Student: The target is cyanophage baseplate Pam3 plug gp18 domain-containing protein, from Bacillales.

Target sequence: MEYIDIEKDLIPYRFDISLAEEMYTLEVHYNADYDFFTVDLELNGEILAVGEKLVYGMPIFYDIQDNRFPKVPIIPYDESEQQTEVNWKTLSESVFLYVIDEEGENTG

Starting binder sequence: MSRRALRAYAKILMRIKALGRMPSPEELAEIIVRIGGEEEFLEALRFLIEVYKREASGNERYARMARLFEEAYEILEAQ

Backbone model:
Amino acid sequence: MEYIDIEKDLIPYRFDISLAEEMYTLEVHYNADYDFFTVDLELNGEILAVGEKLVYGMPIFYDIQDNRFPKVPIIPYDESEQQTEVNWKTLSESVFLYVIDEEGENTG
Amino acid sequence: MSRRALRAYAKILMRIKALGRMPSPEELAEIIVRIGGEEEFLEALRFLIEVYKREASGNERYARMARLFEEAYEILEAQ
Repeated sequence: MEYIDIEKDLIPYRFDISLAEEMYTLEVHYNADYDFFTVDLELNGEILAVGEKLVYGMPIFYDIQDNRFPKVPIIPYDESEQQTEVNWKTLSESVFLYVIDEEGENTG
Repeated sequence: MSRRALRAYAKILMRIKALGRMPSPEELAEIIVRIGGEEEFLEALRFLIEVYKREASGNERYARMARLFEEAYEILEAQ
């Protein structure tokens, strides 16, 4: 599975990323008071979402019925299945933002 | 949640997105049956129901998702 690589030491920061053949801008923030991350989403200079919390197992933006939003799910997940929270200790250590497409894995 | 459940879940999400609207619980249950592998999907639904309910305080978007997944789960379990 491919994932979005977040550089925790750079937060807050923004970067461009291609998701389902559309170029988006993500901006990542960290709330030190409650130990969670949020993301903002932009497309073509327009803000589509602000302050979407990264929650283990929850696809970000996916409950939004707007076709401008990414067409592939982005899901915080730990492949070792040992962690169940997205916080400073786990993000980019064991928990990654996986981008999952329809055919993701082997046909074998 | 297992890796198999995660992948099954992602397939559901892509089908939901392709609809261009949120499905009814009945439509979601039918999507899951048509894809196959119901046990992985039931595992994913149990996980998602808990997550969305936990995050639903003050967030109607998440409360609606919790209800959708819970009702679809009940339909699938009754089969």

Tutor: All the structures and effects on binding here are computed predictions, not measurements.

Student: What happens with leucine in place of the binder's Met1?

Tutor: It is predicted to be tolerated but no better, so methionine stays. Both residues at this loop position make a backbone hydrogen bond with target Tyr77. Leucine also rests against that tyrosine, to no evident benefit.

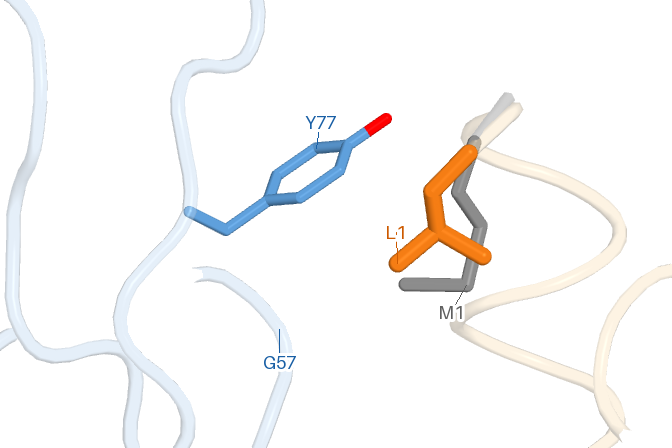
Leucine (orange) in place of Met1 (gray), with target Gly57 and Tyr77 in blue. Here and below, any dashes link polar atoms that lie close in one sampled model; the text follows the consensus of the predictions, so the two can differ.

Student: And glutamate in place of Arg7, in the binder's first helix?

Tutor: The calculation is indifferent, and arginine remains. It only grazes target Met1, and glutamate finds no lasting partner, which may explain why reversing the charge matters so little.

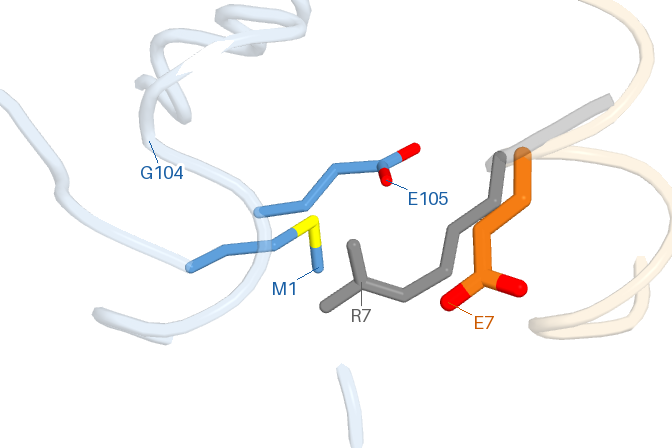
Glutamate in place of Arg7, with target Met1, Gly104 and Glu105.

Student: What about methionine in place of the neighboring Leu6?

Tutor: This mutation is predicted to be neutral and is not kept. Leucine touches target Met1, Ile75, Tyr77 and Ile100. Methionine, also hydrophobic, reaches all but Ile75.

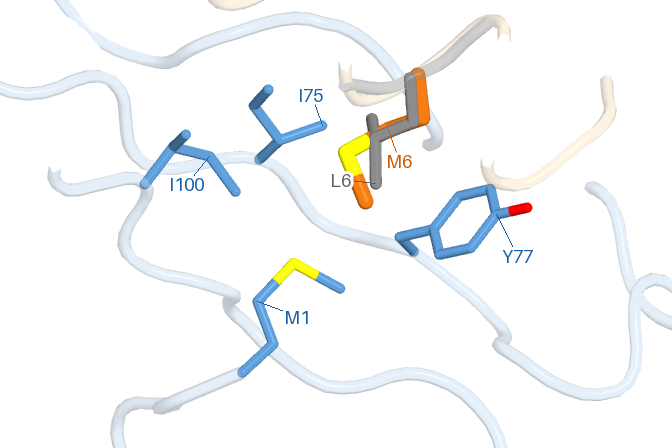
Methionine in place of Leu6, with target Met1, Ile75, Tyr77 and Ile100.

Student: Farther along that helix, how does tyrosine in place of Lys17 fare?

Tutor: It is favored by the calculation, and this mutant becomes the best design so far. Lysine lies against target Tyr62 and Lys71. Tyrosine keeps both and adds target Ile64, which binder Ile16 and Met22 now touch too. A ring plausibly suits these nonpolar surfaces, and removing a positive charge beside target Lys71 may help.

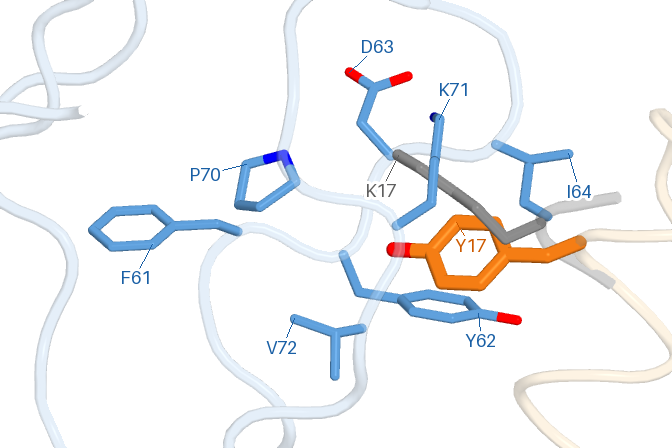
Tyrosine in place of Lys17, with target residues including Tyr62, Ile64 and Lys71.

Student: With Tyr17 carried forward, what does arginine in place of the binder's Met14 do?

Tutor: It is predicted to be tolerated, without a gain, so methionine stays. Both touch target Pro73 from the first helix. Arginine adds hydrogen bonds to the backbone of target Ile100 and Glu102, perhaps only repaying the cost of stripping water from its charge.

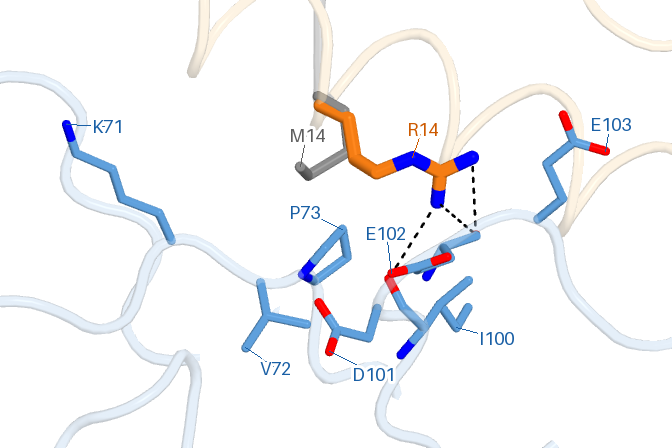
Arginine in place of Met14, with target residues including Pro73, Ile100 and Glu102.

Student: How about phenylalanine in place of the binder's Leu6?

Tutor: That is predicted to be advantageous, and Phe6 joins Tyr17 in the best design so far. Its target partners are still Met1, Ile75, Tyr77 and Ile100, so the larger ring may simply fill this hydrophobic patch better. Nearby, binder Ser2 gains a backbone hydrogen bond with target Tyr77, and binder Leu13 reaches target Ile75.

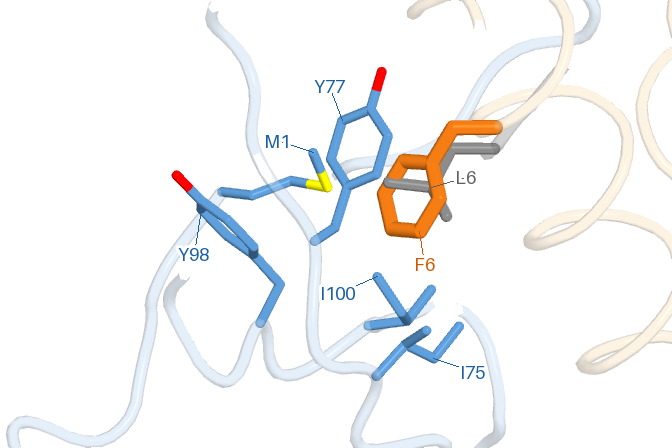
Phenylalanine in place of Leu6, with target Met1, Ile75, Tyr77, Tyr98 and Ile100.

Student: What if that design has arginine in place of Tyr17?

Tutor: The mutant is strongly disfavored by the calculation. In the best design so far, the tyrosine touches target Tyr62, Ile64, Lys71, Val72 and Pro73, and hydrogen-bonds to the backbone of Pro70. Arginine retains only Lys71, a residue of like charge, and gives up the nonpolar neighbors.

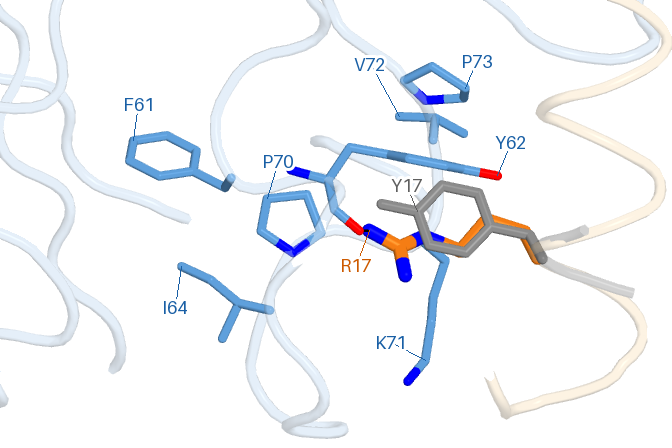
Arginine in place of Tyr17, with target residues including Tyr62, Ile64, Pro70 and Lys71.

Student: And leucine in place of Arg3, where the binder's first helix begins?

Tutor: It is predicted to be damaging. The backbone hydrogen bonds with target Tyr77 and Glu81 survive, and leucine leans on Tyr77, but the salt bridge to Glu81 and the contact with target Glu79 disappear. This acidic loop seems to prefer a positive partner.

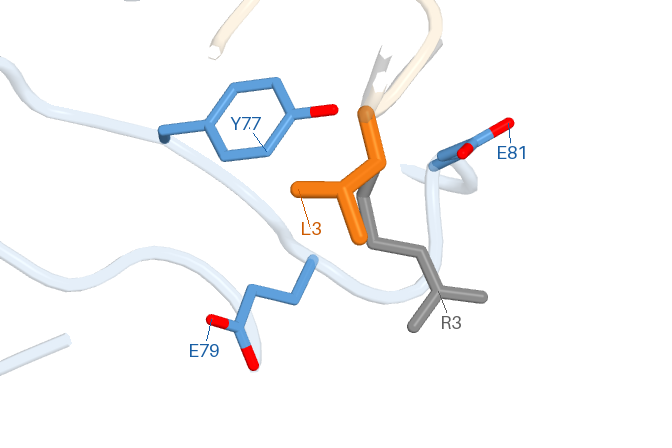
Leucine in place of Arg3, with target Tyr77, Glu79 and Glu81.

Student: Now that the binder carries Phe6, what comes of arginine in place of Met14?

Tutor: This time the calculation disfavors it. Methionine here touches target Pro73, Ile100, Asp101 and Glu102, whereas arginine keeps only Ile100 and Glu102, without its earlier hydrogen bonds. A once harmless mutation can apparently become costly when the original residue has more to lose.

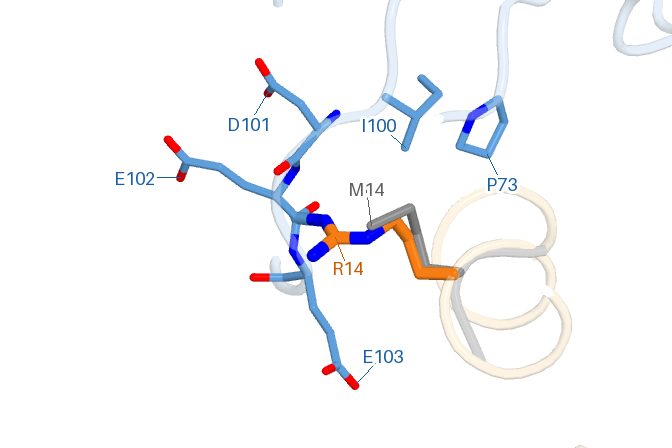
Arginine in place of Met14, with target residues including Pro73, Ile100, Asp101 and Glu102.

Student: What does serine in place of Ala10, in the same helix, do?

Tutor: The mutation is predicted to be damaging. Either residue sits against target Ile100, so that contact alone does not explain it. A hydroxyl may be unwelcome beside a hydrophobic side chain, and serine generally supports a helix less well.

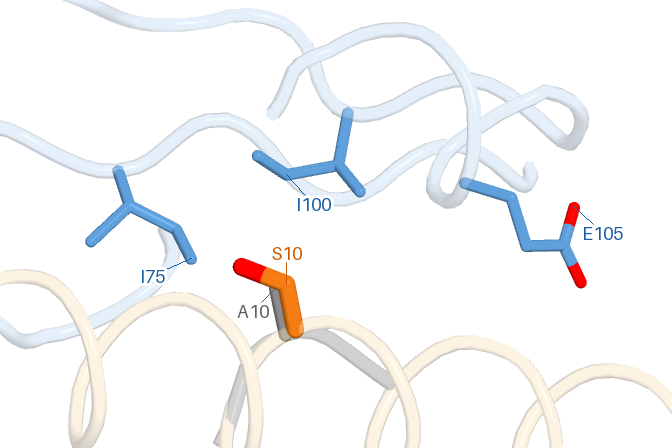
Serine in place of Ala10, with target Ile75, Ile100 and Glu105.

Student: In the binder's third helix, what about valine in place of Tyr52?

Tutor: Valine is disfavored by the calculation. Tyrosine reaches target Met58, while valine has no persistent contact with the target, and binder Val51 and Glu55 lose Met58 as well. Binder Met65 picks it up, apparently without making good the loss.

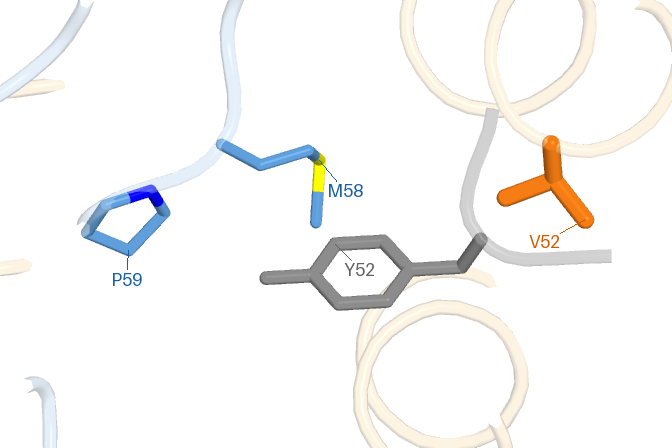
Valine in place of Tyr52, with target Met58 and Pro59.

Student: Back in the first helix, how does threonine in place of Ile16 fare?

Tutor: It is predicted to be damaging. Isoleucine's hydrophobic contact with target Ile64 gives way to contact and a hydrogen bond with target Tyr62. Meanwhile binder Tyr17 loses target Ile64 and its bond to Pro70, so the new hydrogen bond may come at the expense of a better arrangement.

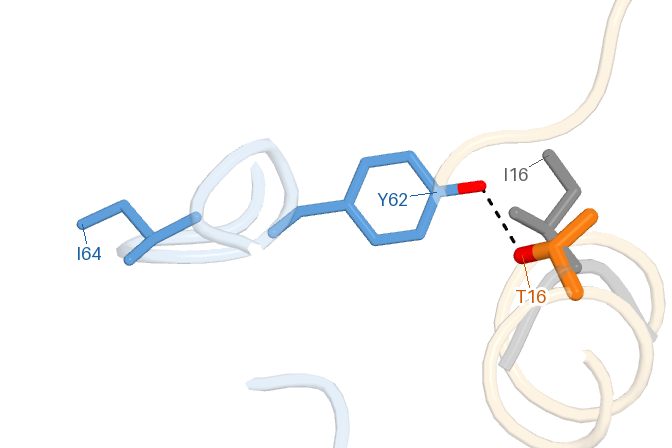
Threonine in place of Ile16, with target Tyr62 and Ile64.

Student: And isoleucine in place of the binder's Tyr17?

Tutor: The calculation disfavors this mutant. Isoleucine still meets target Tyr62, Lys71, Val72 and Pro73, but misses Ile64 and has no hydroxyl to offer the Pro70 backbone. Hydrophobicity alone seems insufficient.

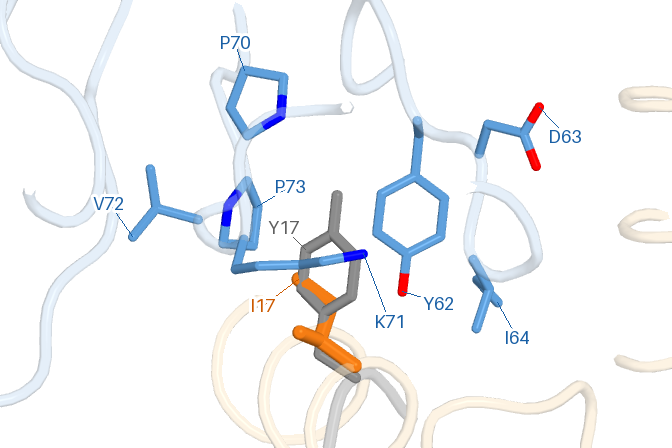
Isoleucine in place of Tyr17, with target residues including Tyr62, Ile64, Val72 and Pro73.

Student: What happens with asparagine in place of the binder's Met1?

Tutor: That is predicted to be damaging. Methionine lies against target Tyr77 and makes a backbone hydrogen bond with it. Asparagine holds no steady contact, and binder Arg3 loses its backbone bonds with target Tyr77 and Glu81. Since leucine is tolerated in the starting design, a hydrophobic side chain may help seat this end of the chain.

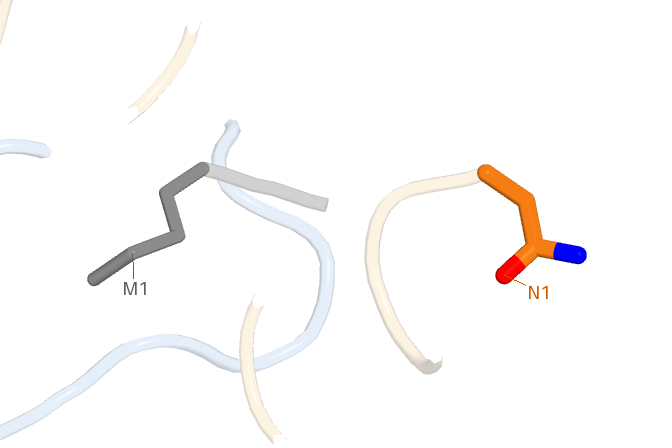
Asparagine in place of Met1, with the old binder laid onto the new pose and no target residue near enough to draw.

Student: How about glutamine in place of the binder's Tyr17?

Tutor: Glutamine is predicted to be severely damaging. It touches only target Lys71 and Val72, losing Tyr62, Ile64, Pro73 and the bond to Pro70. Because it is uncharged, repulsion is probably not the whole explanation for arginine's result either.

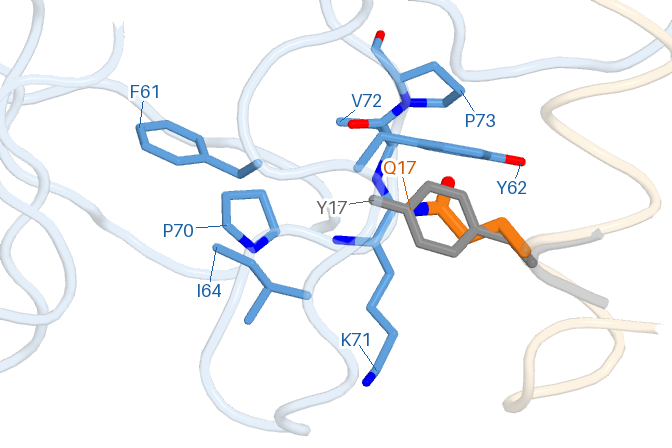
Glutamine in place of Tyr17, with target residues including Tyr62, Lys71, Val72 and Pro73.

Student: What about leucine in place of Arg54, in the binder's third helix?

Tutor: It is predicted to be tolerated, with no advantage, so arginine stays. Arginine only brushes target Val55 and Glu85, and leucine makes no stable contact, suggesting a peripheral position.

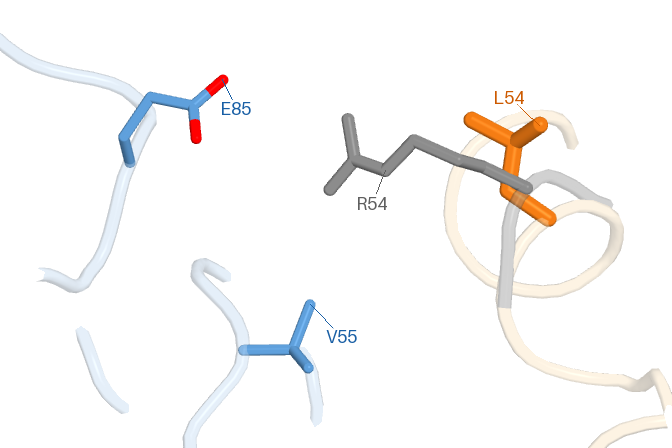
Leucine in place of Arg54, with target Val55 and Glu85.

Student: And leucine in place of the binder's Tyr17?

Tutor: It is disfavored by the calculation. Like isoleucine, it keeps target Tyr62, Lys71, Val72 and Pro73 but loses Ile64 and the Pro70 hydrogen bond. Both cost less than arginine or glutamine, probably because they cover more of the nonpolar surface.

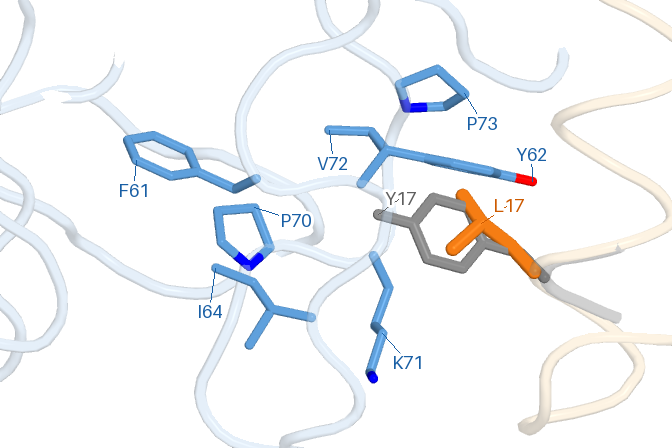
Leucine in place of Tyr17, with target residues including Tyr62, Ile64, Pro70 and Pro73.

Student: Which design is best overall?

Tutor: The one with phenylalanine in place of Leu6 and tyrosine in place of Lys17, which the calculation strongly favors over the start.

Its sequence is: MSRRAFRAYAKILMRIYALGRMPSPEELAEIIVRIGGEEEFLEALRFLIEVYKREASGNERYARMARLFEEAYEILEAQ

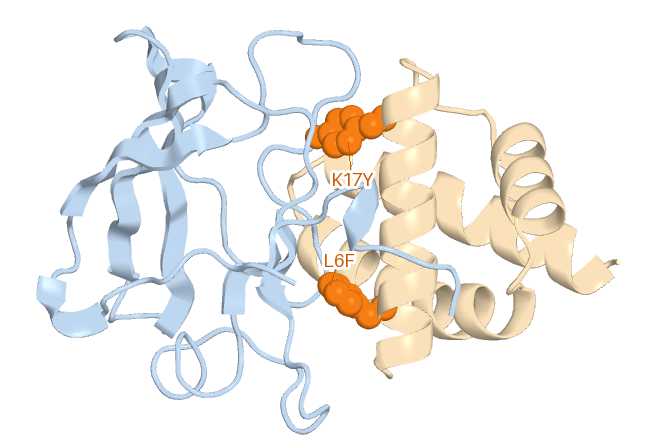
The final complex, with the target pale blue, the binder pale orange, and the side chains of binder Phe6 and Tyr17 as orange spheres.

Student: So what does this target want from a binder?

Tutor: The predictions favor a first helix with aromatic anchors: Phe6 against target Met1, Ile75, Tyr77 and Ile100, and Tyr17 spanning target Tyr62, Ile64 and Lys71 to Pro73 while bonding to the Pro70 backbone. Between them, nonpolar Ala10, Met14 and Ile16 are preferred to the polar replacements tried. Binder Leu13 also lies in the interface, though no mutant tests it.

Elsewhere on the binder, the predictions favor a hydrophobic residue at position 1 by target Tyr77, a positive Arg3 by target Glu79 and Glu81, and a large Tyr52 reaching target Met58. They argue against shrinking position 52, removing the charge at 3 or making position 1 polar, and above all against arginine or glutamine at 17.